The target is a plasmid mobilization protein from Sphingobacterium, possibly one domain of it: MKKENLNKKVEVRFSPSDFQRLKSLSKSANMSISRYIRTACFNKKVEAKFTNEERAFFRNLSMIGNNLNQIAKSINSQIKDNTIEFRLTNSLDHLDFFINKLLKDDSQDH

The binder is an 86-residue minibinder, starting from this sequence: SEELRGLRRMRRQLARLPPDDPDVRAVRRLHDGARRAVAALRDGGSPEAKAEVLRQIDRAIDLQADFIARRFGPEAADEYRREVAQ

The site is mostly helical. Greasy target residues such as F57, F58, L61, L68, I75, L88, L92, L95 and I99 share it with acids such as E53, E54, E85, D93 and D96 and with polar residues such as N66 and N69. Loop residues F50, K80, L103 and K104 lie at its edges. A binder therefore has to cover oily surface and also answer a good deal of negative charge.

Everything here is computed, not measured: the structures are models, and each ranking reflects how favorably a structure predictor judges that variant's interface. The starting design has no trustworthy predicted placement on the target, so its contacts can't be read. Each variant is built on the best design so far and compared with it.

## Variant 1: L7Y, I61H, Y80Q

This variant changes three binder positions: L7 in helix 1, I61 in helix 3 and Y80 in helix 4. L7Y adds a ring and a hydroxyl, while I61H and Y80Q make their positions more polar. With no reliable pose, what the old residues touched is unknown.

The variant ranks worse, and the starting design remains the best design so far. The new side chains can't be placed reliably either, so the contacts offer no explanation, and the three edits can't be told apart.

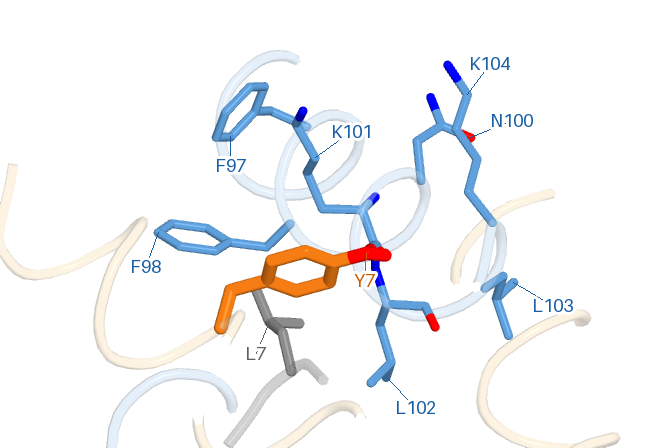
Close-up of L7Y with the target's F97, F98, N100, K101, L102, L103 and K104; the old side chain is gray, the new one orange and the target's residues blue. Throughout, dashed lines are the polar contacts of just the one model drawn; the text goes by what most predictions agree on, which may be fewer bonds.

## Variant 2: A34L

A34 sits in the binder's helix 2, again without a dependable contact to describe. The edit swaps a small side chain for a much larger hydrophobic one.

This one ranks better and becomes the best design so far. The binder's L34 now packs against the target's L92. Leucine against leucine buries oily surface on both sides, which probably contributes to the predicted gain.

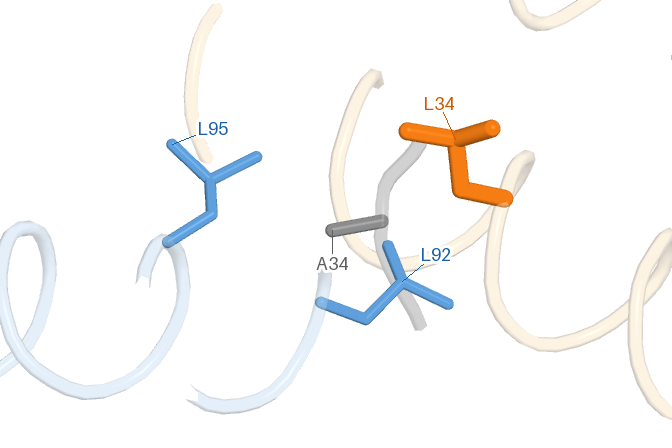
Close-up of A34L with the target's L92 and L95.

## Variant 3: K50I

K50, in the binder's helix 3, lies against the target's I75. The edit replaces a long, charged side chain with a branched, hydrophobic one.

Predicted affinity is lower, so K50 stays. The model no longer gives a pose that can be trusted, and no new contact can be read. Isoleucine might look like a natural partner for I75, yet the prediction goes the other way, and the contacts don't say why.

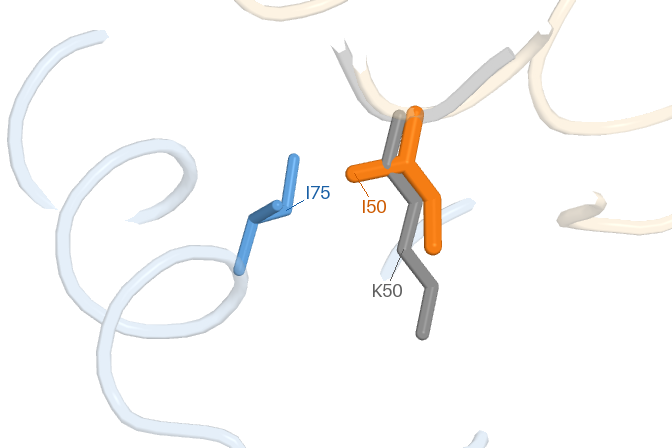
Close-up of K50I, with the variant laid onto the earlier design's pose, and the target's I75.

## Variant 4: R11Q

R11, in the binder's helix 1, packs against the target's L102 but also sits near K101, another positive charge. Glutamine is shorter and neutral.

The ranking is about the same, and R11 is kept. Q11 makes only slight contact with K101, and the packing on L102 is gone. Relief from the like charges may roughly offset the lost packing.

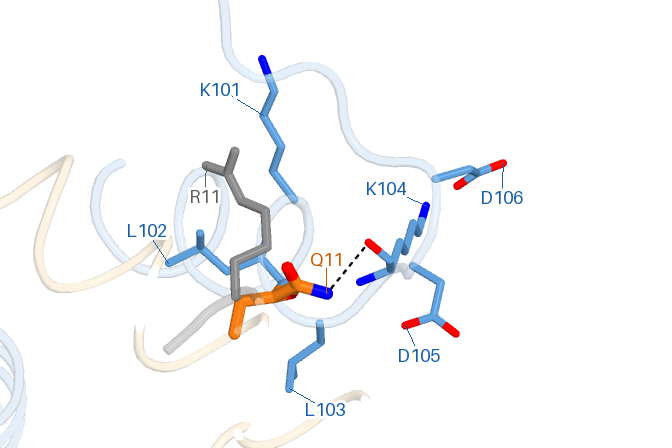
Close-up of R11Q with the target's K101, L102, L103, K104, D105 and D106.

## Variant 5: A15S, Q64H

A15 is in a binder loop and has no lasting contact with the target. Q64, in helix 3, packs on the target's L61. The two edits add a small hydroxyl at 15 and an aromatic, still polar ring at 64.

The model rates this variant more likely to bind, and both edits carry forward. S15 still has no steady contact, and H64 still packs on L61. Elsewhere, the binder's R28 gains a hydrogen bond to the target's N100. That bond may help, but nothing here separates the two edits.

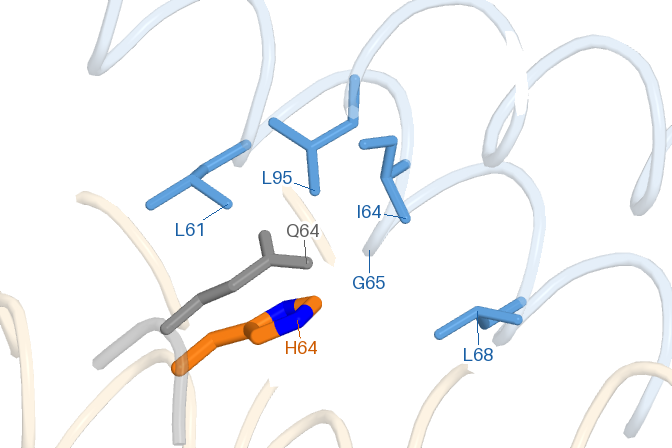
Close-up of Q64H with the target's L61, I64, G65, L68 and L95.

## Variant 6: Q13R

Q13, in the binder's helix 1, only grazes the target's T51 and E54. Arginine brings a longer side chain and a positive charge.

The result is a predicted gain, and R13 joins the best design so far. It still has only light contact with E54, though a positive charge near an acid is a plausible advantage. The surroundings shift as well: the binder's F72 moves its packing from F57 to F58, A76 now packs on F58, and E79 and Y80 let go of F58. The gain may owe something to these changes too.

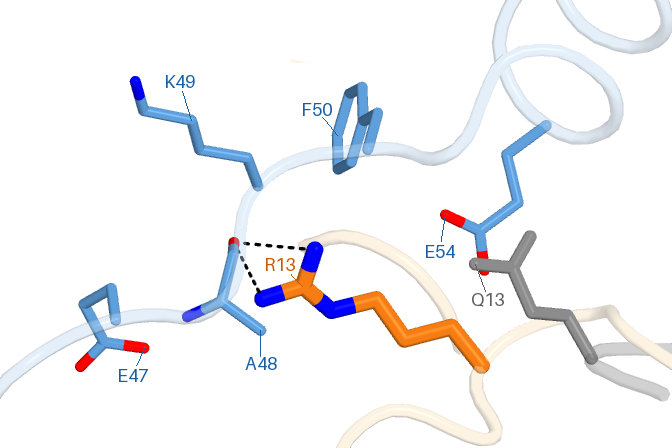
Close-up of Q13R, with the old binder laid onto the new pose, and the target's E47, A48, K49, F50 and E54.

## Variant 7: R13L, K50N

Here R13, lightly touching the target's E54, becomes a neutral, oily leucine, while K50, packed on I75, becomes a shorter, uncharged asparagine.

The variant ranks worse, and both old residues stay. L13 has no steady contact with the target, whereas N50 still packs on I75. The binder's R9 gains packing on E53, and F72 swings from F58 back to F57. Losing a positive charge near E54 may hurt, but the edits came together, so the blame can't be assigned.

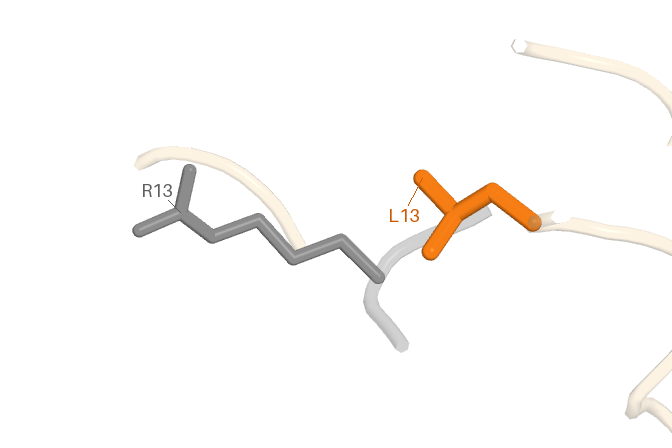
Close-up of R13L, with the old binder laid onto the new pose and no target residue close enough to be drawn.

## Variant 8: R11I, A39W

In the current model neither R11 in helix 1 nor A39 in helix 2 has a lasting contact with the target. One edit puts a hydrophobic side chain at 11; the other puts a very large aromatic one at 39.

By the model, this variant is less likely to bind, and neither edit is kept. I11 does pack on the target's F98 and K101, while W39 still finds no steady partner. The contacts don't explain the loss, since the only listed change is a gain. It shows that added contact doesn't guarantee a better ranking.

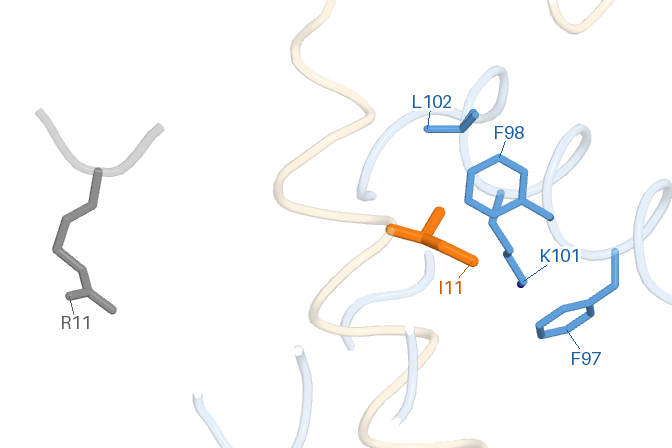
Close-up of R11I, with the old binder laid onto the new pose, and the target's F97, F98, K101 and L102.

## Variant 9: A60V

A60, in the binder's helix 3, only just reaches the target's L68. Valine keeps the position hydrophobic and adds a little bulk.

Predicted affinity is higher, and V60 is carried forward. It touches both L68 and L95, though still lightly, and the binder's L14 now packs on E54. A somewhat larger oily side chain between two leucines is a reasonable source of the gain.

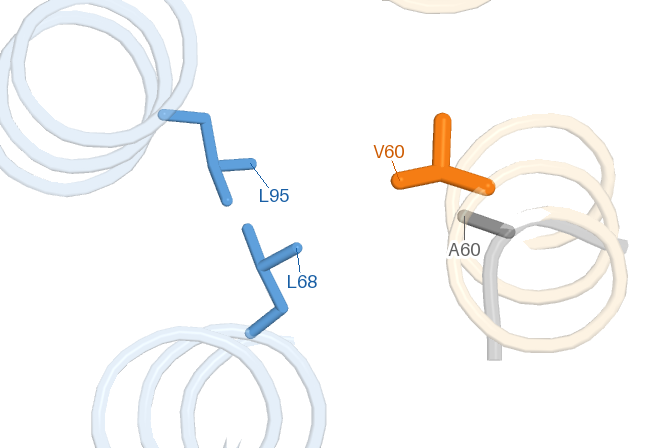
Close-up of A60V with the target's L68 and L95.

## Variant 10: V60D

The same position is edited again, this time from V60, with its light contacts to the target's L68 and L95, to aspartate, which is similar in size but negatively charged.

The outcome is a predicted loss, and V60 remains. D60 lightly touches L68 and L92. The amount of contact hardly changes, so the likelier problem is its character: a charged group is poorly matched to leucines.

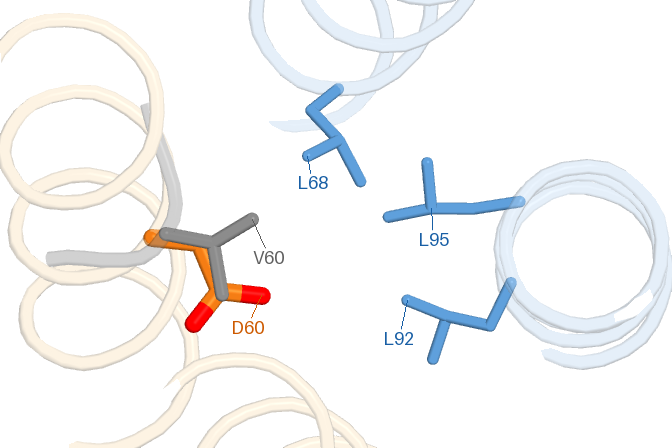
Close-up of V60D with the target's L68, L92 and L95.

## Variant 11: R35L

R35, in the binder's helix 2, does several jobs at once. Its side chain hydrogen-bonds to the backbone of the target's L92 and packs on that residue, and it forms salt bridges with D93 and D96. Leucine can still offer oily surface, but no charge.

This variant ranks far worse, and R35 stays. L35 has no steady contact with the target, and the whole pose shifts. The binder's R13 loses a salt bridge with E54, L14 leaves E54 and F57, and E3 ends up near E85, another negative charge. Removing the positive charge that pairs with two acids is the likeliest cause.

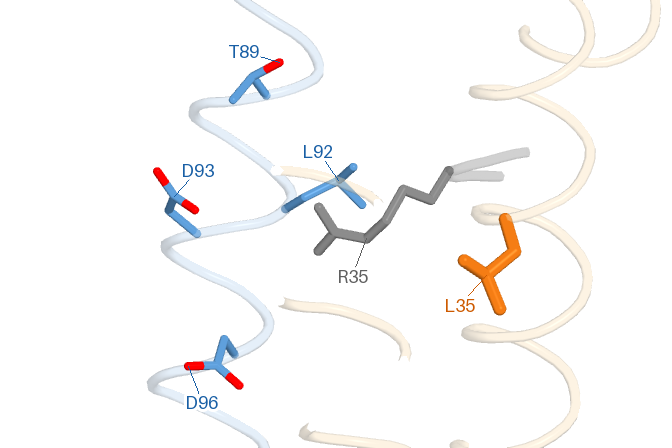
Close-up of R35L with the target's T89, L92, D93 and D96.

## Variant 12: A76L

A76, in the binder's helix 4, packs on the target's F50. Leucine extends the hydrophobic side chain.

The ranking barely moves, and A76 is kept. L76 packs on F58 as well as F50, but the model gives no clear credit for the extra contact.

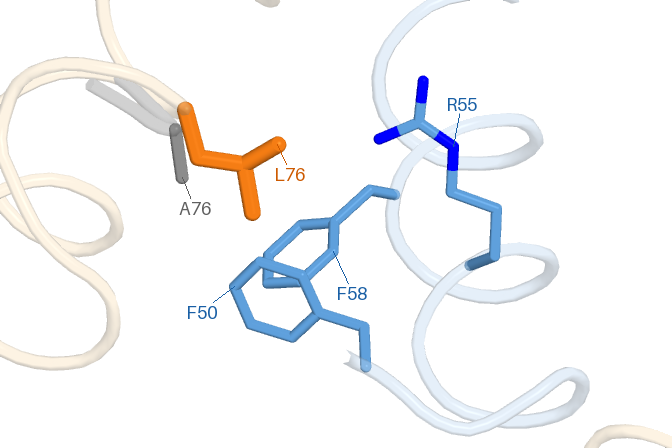
Close-up of A76L with the target's F50, R55 and F58.

## Variant 13: K50E

K50 packs on the target's I75, and this edit reverses its charge.

The variant is level with the best design so far, which keeps K50. E50 also packs on I75, while the binder's I57 loses its packing on L88. The sign of the charge seems to matter little here, perhaps because the neighbor being touched is uncharged.

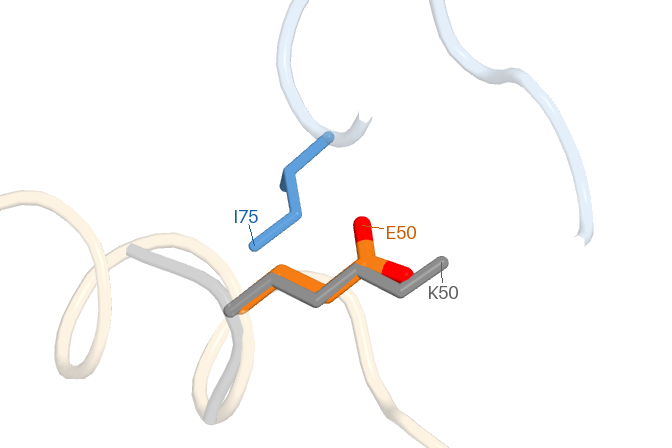
Close-up of K50E with the target's I75.

## Variant 14: L41V

L41, in the binder's helix 2, lightly touches the target's I84 and L88. Valine is also hydrophobic, but shorter.

It ranks worse, so L41 stays. V41 no longer reaches the target steadily. The binder's R28 gains packing on I99, but H31 loses its hydrogen bond to D96. The shorter side chain probably gives up useful oily contact, and the lost hydrogen bond may add to the cost.

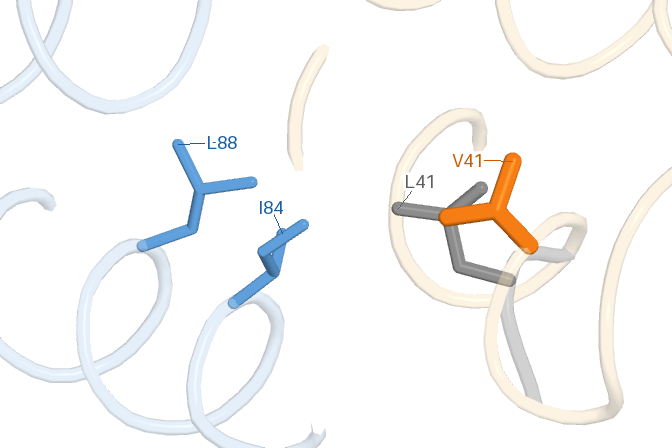
Close-up of L41V with the target's I84 and L88.

## Variant 15: K50E, L63A, Q86R

K50E returns, now with two other edits. K50 packs on the target's I75, L63 in helix 3 has no steady target contact, and Q86, at the binder's end, makes a hydrogen bond to the target's Q70 through its backbone. L63A trims a large side chain, and Q86R adds a positive charge.

The model favors this variant, and all three edits are carried forward. E50 keeps its packing on I75, A63 still lacks a steady contact, and R86 only brushes N66. Elsewhere, the binder's V24 and R28 now pack on I99, which may help. Against that, R13 loses its salt bridge with E54, and D32 comes near D96, a like charge. K50E alone made no clear difference, so the gain seems to need L63A, Q86R or the combination.

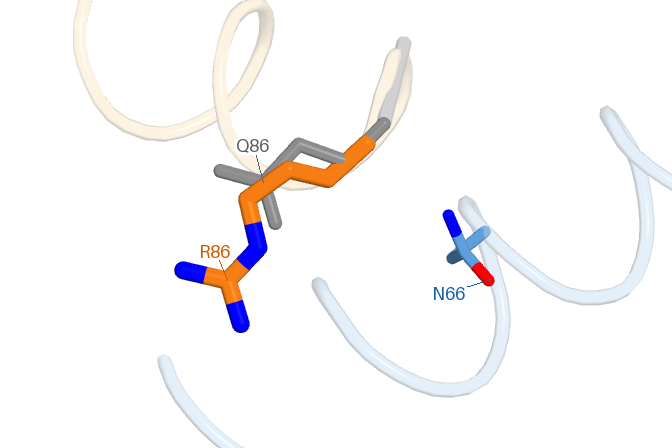
Close-up of Q86R with the target's N66.

## Variant 16: A76L

This edit is tried again on the new background, where the binder's A76 only lightly touches the target's F50 and F58.

Once more the ranking is about the same, and A76 stays. L76 packs properly on both phenylalanines, yet the fuller contact brings no clear predicted benefit.

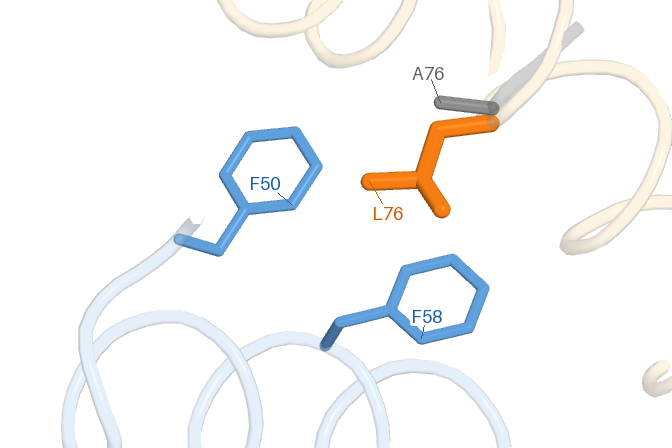
Close-up of A76L with the target's F50 and F58.

## Variant 17: R42A, Y80F

R42, in helix 2, lightly touches the target's E85, and Y80, in helix 4, packs on L61 and S62. The first edit removes a positive charge; the second removes only a hydroxyl.

No clear change in predicted affinity follows, and the best design so far stands. A42 packs on E85, and F80 keeps the contacts Y80 had. R16 loses a backbone hydrogen bond with L102, D32 is no longer close to D96, and H64 moves from L61 to I99. Retaining the aromatic ring may explain why position 80 tolerates the edit, though the pair can't be separated.

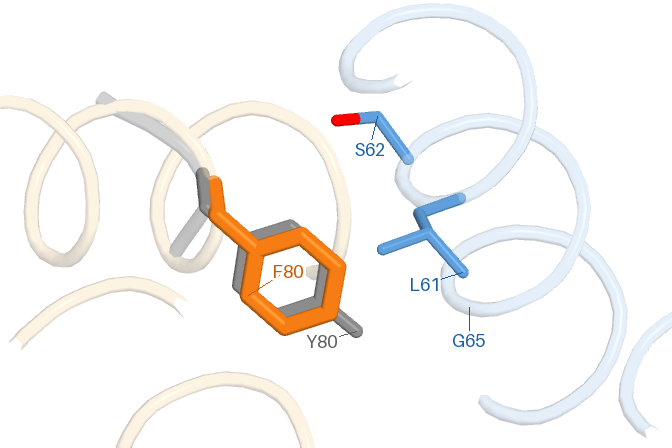
Close-up of Y80F with the target's L61, S62 and G65.

## The best design and what this target wants

The best design overall is the variant that brought in K50E, L63A and Q86R: SEELRGLRRMRRRLSRLPPDDPDVRAVRRLHDGLRRAVAALRDGGSPEAEAEVLRQIDRVIDAHADFIARRFGPEAADEYRREVAR

It ranks far better than the starting design, and its interface is now predicted with confidence. Whether it binds in reality remains unknown.

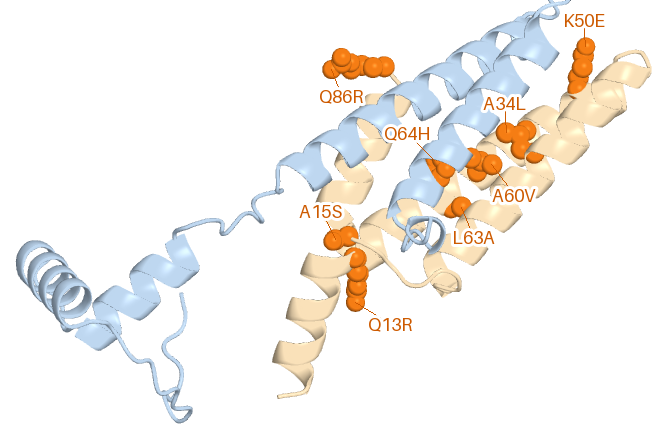
The whole final complex, with the target in pale blue, the binder in pale orange and the side chains that differ from the start as orange spheres.

The predictions favor a binder whose helix 2 combines oily contacts with a well-placed positive charge. R35 is the clearest single requirement: it engages L92, D93 and D96 on the target, and leucine there is heavily penalized. Around it, L34 packs on L92, V38 on E85 and L88, and V24 and V27 on I99, while H31 and R28 add hydrogen bonds to D96 and N100. At 41, leucine is preferred to the shorter valine.

Helix 3 supplies much of the remaining oily surface. L54, I57, F67, I68 and F72 cover target residues from F50 to N76, with F67 also reaching L102. Position 60 wants a modest hydrophobic side chain: valine is favored over alanine, and aspartate is disfavored. Position 50 accepts lysine or glutamate against I75, but isoleucine ranks worse; asparagine was tried only alongside R13L, so its own effect is unclear.

At 13, arginine is favored over glutamine near E54. Its salt bridge is not essential, however, because the best design ranks higher without it. In helix 4, Y80 and V84 cover L61, S62, G65 and N69, and V84's backbone bonds to N66 and N69. Position 76 takes alanine or leucine equally well.

What to avoid, by these predictions, is removing the positive charge that faces D93 and D96, placing a negative charge among the leucines, or shortening a side chain that only just reaches its partner. Extra contact alone is a poor guide, as positions 11 and 76 show, although the edit at 11 that added contact came with A39W. The effects of A15S, Q64H, L63A and Q86R remain unresolved, and testing each alone would show which of them matter.